Researcher: What surface of the target, Wound-induced proteinase inhibitor 1 like from Actinidia, does this nanobody cover? Both chains are numbered sequentially, without an antibody scheme.

Target: MEAVKNFGCLPCDCSGNSCGKDPSFQGIKLEWPELVGAKQSYATAVIEKENPLVTVIPLPEGAVGLTDLCCNRVYLFVTKLGGVVIQVPRVG

Starting nanobody: EVQLVESGGGLVQAGGSLRLSCVASGINIGNDAMAWYRQPPGNERDWVATIVKRFKVYADSVKGRFTVSRDNAKNTLYLQMNSLEPEDTATYYCWDDDNEIWGQGTLVTVSS

Structure prediction before any mutation:
């Protein structure tokens, strides 16, 4: 296998728990409703521990993420960088 | 001591280009979540771009004109700014989210 796995977006057709029907995600956590209101650094650590396939991308309130869906990405919307989580983080 | 130092700012005509650098010392920026912000005169800091590993996300106002990148061998974050407009005038800051530190800023002035 070629070492190109740390490229950007790995495209997928799903987000959050809708990916749970894909066999490649069986047993893999895909969203974190419990992290709304948590400190950004804590939430990032939890997400990366519980789903080692993803990159967490913090974005401040008002930012708009890309419209594609990526199975190796979790946008973490926060009040400000270094602040608290304001939306359920999910793979997508 | 841990520091981020921005450079590359200056006076440029509208339509011009600048490349900003943010050199880190005392830390290895590696794959850190890092961002560029800018503070227009008399205004609050506005988010410009974020890079985490190879993912890059931009504010709508700069998409297609600005590019964030980094060179780990030089421990440096870059912001390439093309097609500059007077509204891009600001002090630009880099932010390392993993270490929660700001640089001291570099002033960019875009004249019409």
């Amino acid at each position: 296998m070629e070492a190109v796995k740390n490229f950007g977006c790995l495209p997928c057709d799903c987000s959050g728990n809708s990916c749970g029907k894909d066999p490649s995600f069986q047993g893999i956590k895909l969203e974190w409703p419990e992290l709304v209101g948590a400190k950004q650094s804590y939430a990032t650590a939890v997400i990366e521990k519980e789903n080692p396939l993803v990159t967490v991308i913090p974005l401040p309130e008002g930012a708009v993420g890309l419209t594609d869906l990526c199975c190796n990405r979790v946008y973490l919307f926060v009040t400000k960088l270094g602040g608290v989580v304001i939306q359920v983080p999910r793979v997508g | 001591e841990v520091q981020l130092v921005e450079s590359g700012g200056g006076l440029v005509q509208a339509g011009g280009s600048l490349r900003l650098s943010c050199v880190a010392s005392g830390i290895n920026i590696g794959n850190d979540a890092m961002a560029w912000y800018r503070q227009p005169p008399g205004n609050e800091r506005d988010w410009v771009a974020t890079i985490v590993k190879r993912f890059k996300v931009y504010a709508d106002s700069v998409k297609g004109r600005f590019t964030v990148s980094r060179d780990n061998a030089k421990n440096t974050l870059y912001l390439q700014m093309n097609s500059l407009e007077p509204e891009d005038t600001a002090t630009y800051y880099c932010w390392d989210d993993d270490n929660e530190i700001w640089g001291q800023g570099t002033l960019v002035t875009v004249s019409s």

Modeller: It covers a largely hydrophobic strand, target T55 to P60, with neighbouring loops and a polar patch at K39 and Q40. CDR2 and framework W47 lie along the strand, while CDR3 reaches the polar patch. All structures and binding effects here are computed, not measured.

Researcher: What do R54S and F55N do in CDR2?

Modeller: They bring a large predicted loss. Binder R54 touches target N6, and F55 rests against target G8, C9, T55, I57, N72 and R73. With small polar replacements, no reliable pose emerges, perhaps because the ring's broad contact is gone.

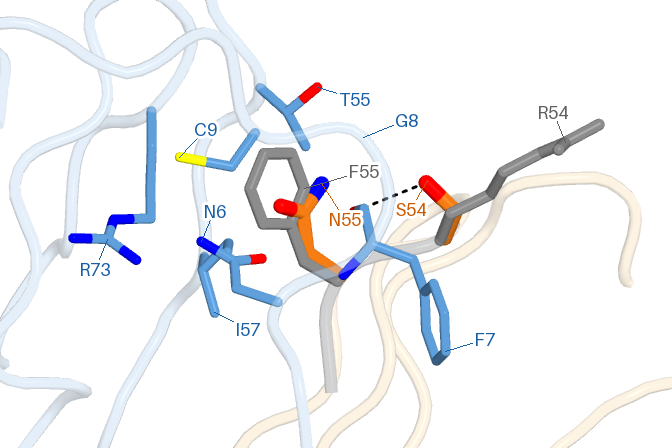
R54S and F55N near target N6, C9 and I57, with old side chains gray, new ones orange and target residues blue. Here and below, any dashes link polar atoms that lie close in one sampled model; some don't hold up in repeat predictions, and the text doesn't count them.

Researcher: And D97W, in CDR3?

Modeller: It is predicted to strengthen binding and becomes the template. Aspartate only hydrogen-bonds to target Q40. Tryptophan bonds to Q40 through the backbone and packs against Q40, P58 and V78, probably burying more nonpolar surface. Binder T50 also gains a hydrogen bond to the target P58 backbone, and binder E44 a salt bridge to target K80, while binder W95 leaves target L81.

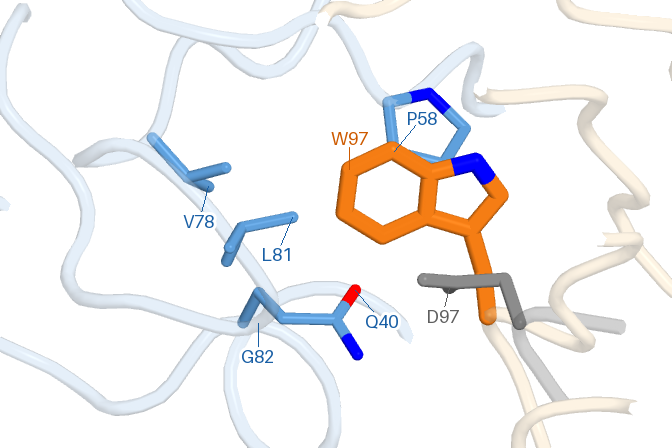
D97W beside target Q40, P58 and V78.

Researcher: How about T50W with W95L?

Modeller: That candidate underperforms badly in silico, with no dependable pose. Tryptophan at CDR2 position 50 removes the hydroxyl suited to bonding with the target backbone and may crowd the strand. Binder W95 has no steady target contact but could support CDR3, so either mutation may be responsible.

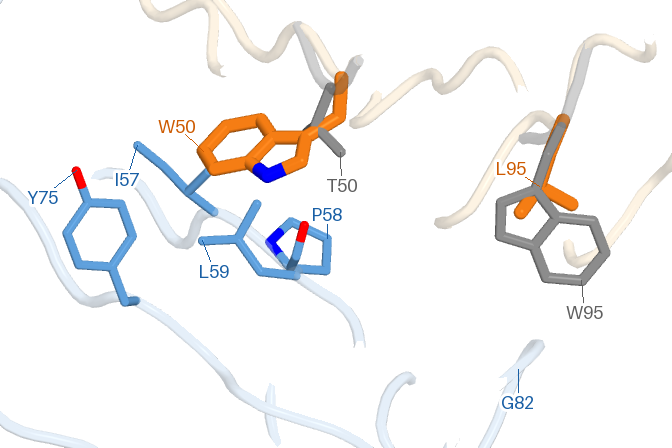
T50W and W95L laid onto the template's pose, near target I57, P58 and L59.

Researcher: What follows from F55Q and W97E?

Modeller: The predicted effect is strongly negative, and the binder's placement becomes uncertain. Both rings give way to flexible polar chains, which probably cover target I57, P58 and V78 poorly.

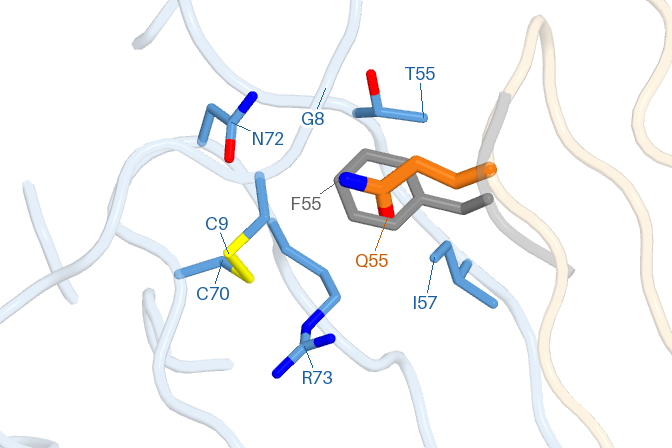
F55Q near target C9, T55 and I57.

Researcher: And T50D alone?

Modeller: It is predicted to impair binding severely, leaving no convincing pose. Threonine can donate a hydrogen bond to the target P58 carbonyl. Charged aspartate cannot, and would likely be costly to bury there.

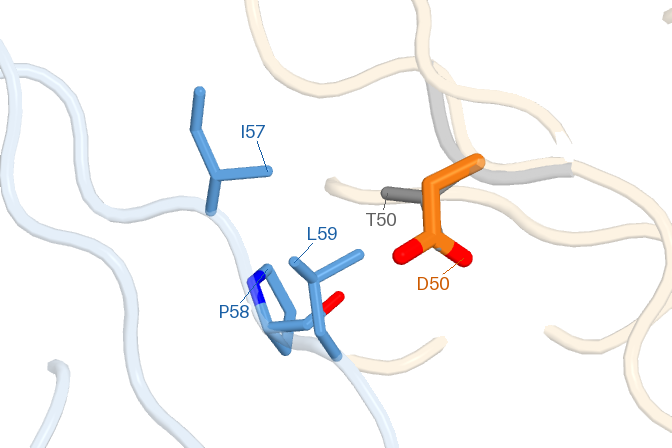
T50D laid onto the template's pose beside target I57, P58 and L59.

Researcher: What about T50L with R54K?

Modeller: A large predicted loss, without a trustworthy pose. Lysine keeps the charge of binder R54, which now lies against target F7, but leucine cannot bond to the target P58 backbone. All three replacements at 50 fit a need for a small hydrogen-bond donor, though only T50D isolates the position.

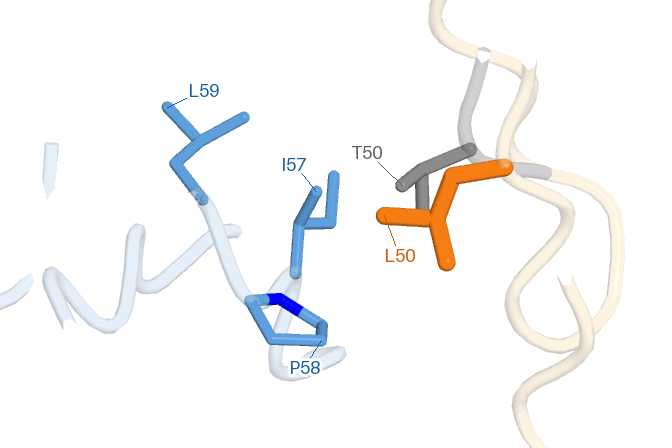
T50L beside target I57, P58 and L59.

Researcher: How do V52L and R54Y fare?

Modeller: Together they are predicted to weaken binding greatly. Binder V52 sits against target T55 and I57, where leucine may not fit, and tyrosine puts a rigid ring near target F7. No pose is secure enough to separate the effects.

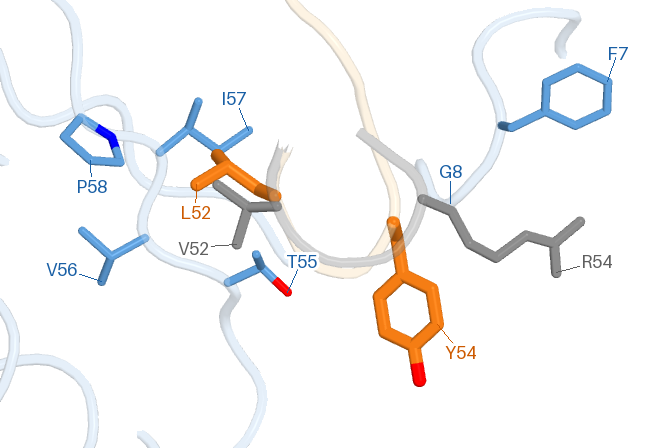
V52L and R54Y laid onto the template's pose near target F7, T55 and I57.

Researcher: And F55S with W97Y?

Modeller: The pair underperforms the template by far in silico. Serine only grazes target N6, F7 and I57, giving up the ring's packing. Tyrosine touches target Q40, P58 and G82, but loses V78 and the bond to Q40. Binder K53 gains a hydrogen bond to target T55, while binder T50 and E44 lose their links.

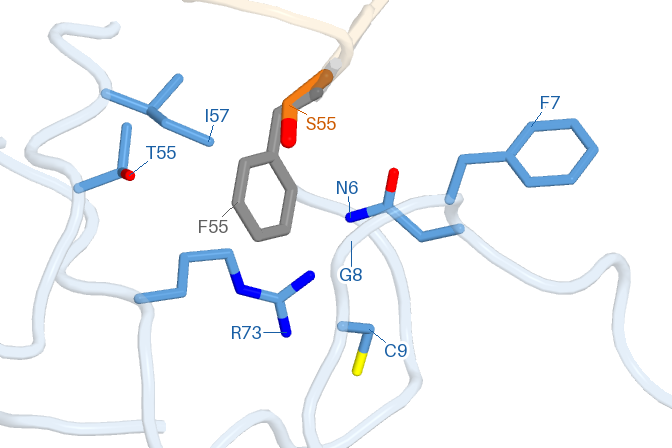
F55S near target N6, F7 and I57.

Researcher: What happens with F55R and V57S?

Modeller: The predicted effect is sharply negative, with no settled pose. Arginine would bring positive charge near target R73, and serine removes binder V57's hydrophobic contact with target L59. Either could hurt.

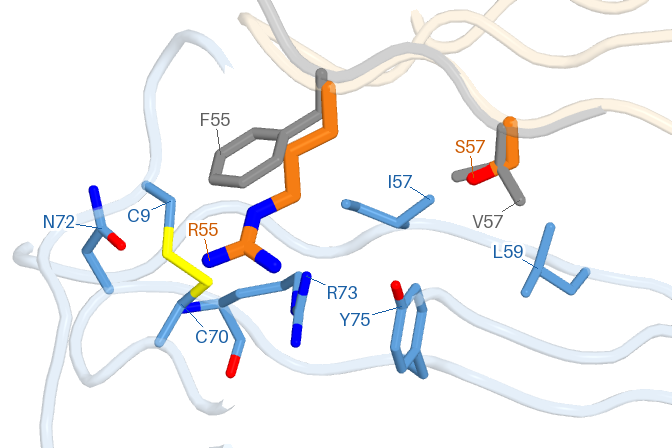
F55R and V57S laid onto the template's pose near target I57, L59 and R73.

Researcher: And V52A with F55W?

Modeller: They give a predicted gain, and both enter the template. Tryptophan keeps phenylalanine's contacts and adds target C70 and N72. Alanine lets go of target T55 but still meets I57, and binder E100 now touches target S41. The smaller side chain may make room for the larger ring, though neither mutation is isolated.

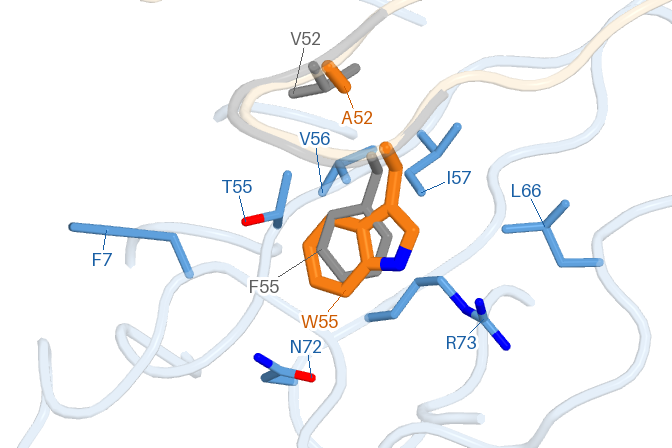
V52A and F55W among target T55, I57, N72 and R73.

Researcher: What does R54A do?

Modeller: Predicted binding is essentially unchanged, so the template keeps arginine. In this template it only brushes target N6, and alanine brushes N6 and G8. The side chain seems to contribute little.

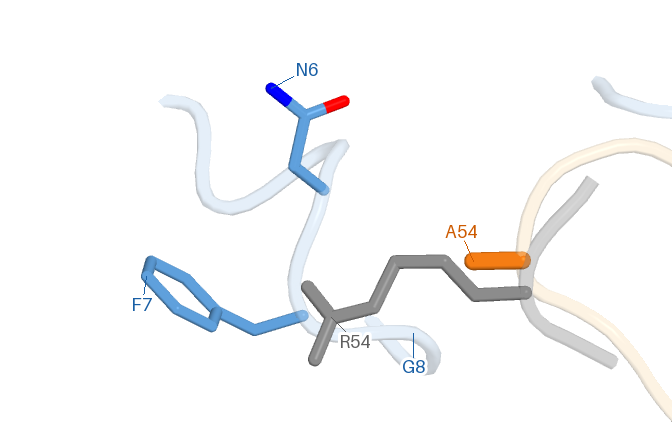
R54A near target N6, F7 and G8.

Researcher: How about K53G and K56A, also in CDR2?

Modeller: This candidate outperforms the template in silico and replaces it. Position 53 goes from packing against target T55 to skimming it, position 56 stays marginal to target L66, and binder W55 gains contact with L66. Removing two lysines may let the loop settle, but the contacts explain little more.

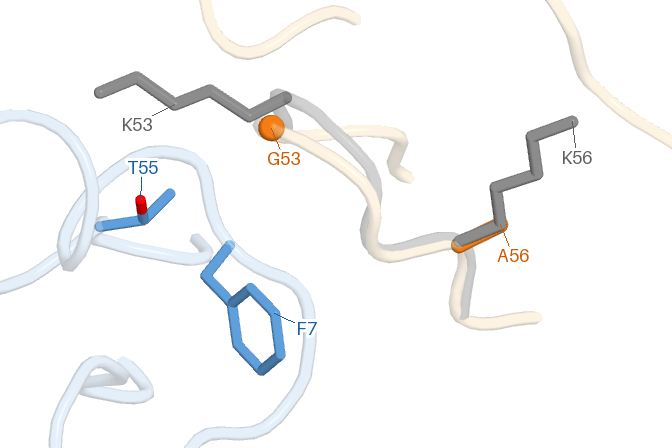
K53G and K56A, with target F7 and T55.

Researcher: And W55L with V57E?

Modeller: They are predicted to impair binding heavily. Leucine keeps target G8, C9, I57 and R73 but loses T55, L66, C70 and N72. Glutamate hydrogen-bonds to target Y75, yet places a charge against valine's hydrophobic partners, target L59 and L66. New backbone bonds to target K5 appear, while binder E100 loses its bond to target Q40.

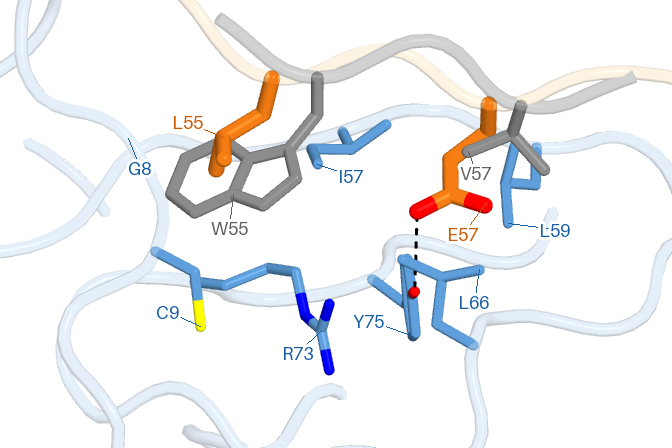
W55L and V57E near target I57, L59, L66 and Y75.

Researcher: What comes of G53T and V57L?

Modeller: A steep predicted loss, with no credible pose. Threonine could restrict a turn that glycine allows, and leucine may overfill the space beside target L59 and L66.

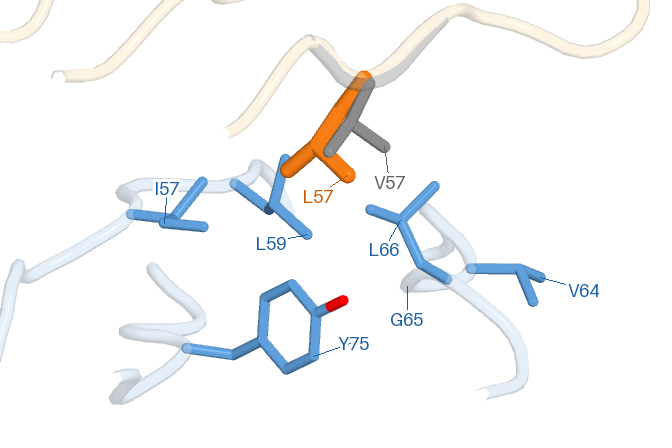
V57L laid onto the template's pose near target L59, L66 and Y75.

Researcher: And R54Q with V57A?

Modeller: The predicted effect is markedly negative. Glutamine loses the bond that binder R54 now makes to the target N6 backbone. Alanine scarcely reaches target L59 and loses L66. Binder Y37 gains contacts with target K80 and L81, but binder E100 releases target Q40. Since R54A was neutral earlier, I suspect position 57.

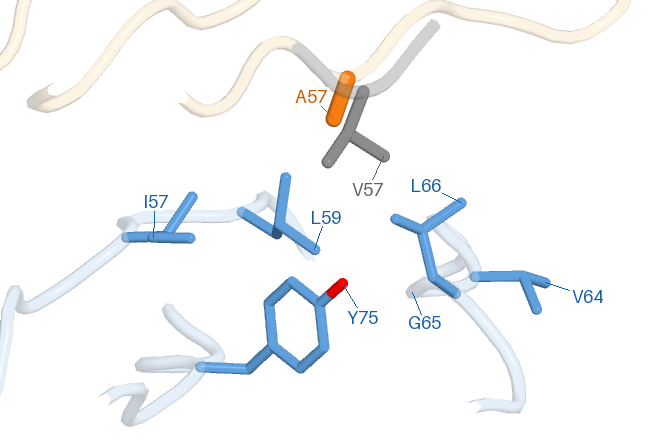
V57A near target L59 and L66.

Researcher: What about V57L by itself?

Modeller: It is predicted to weaken binding substantially. The binder adopts a different pose, with leucine against target I86 instead of L59 and L66. That suggests the original site is sensitive to shape as well as hydrophobicity.

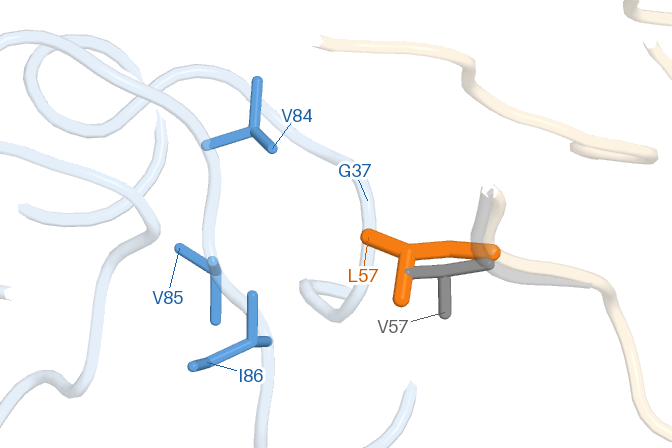
V57L near target V84, V85 and I86, with the old binder laid onto the new pose.

Researcher: Which design is best overall?

Modeller: The one carrying V52A, K53G, F55W, K56A and D97W. It far outperforms the start in silico, with a confidently modelled interface.

Final nanobody: EVQLVESGGGLVQAGGSLRLSCVASGINIGNDAMAWYRQPPGNERDWVATIAGRWAVYADSVKGRFTVSRDNAKNTLYLQMNSLEPEDTATYYCWDWDNEIWGQGTLVTVSS

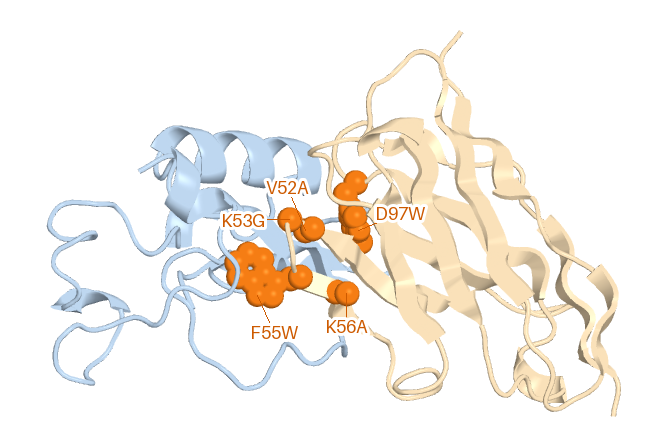
The whole final complex, with the target pale blue, the binder pale orange and side chains that differ from the start as orange spheres.

Researcher: So what does this target want from a binder?

Modeller: The predictions favor two large aromatics: binder W55 over target I57 and the surrounding loops, and W97 against target Q40, P58 and V78. Along the strand they favor close fits, with threonine at 50 bonding to the P58 backbone and valine at 57 against L59 and L66. Small residues suit 52, 53 and 56, on evidence from paired mutations. Binder A33, W47 and E100 also make contacts but are never varied, while 54 tolerates alanine. The predictions argue against charge or bulk at 50, resizing 57, and trading either tryptophan for a smaller or polar side chain.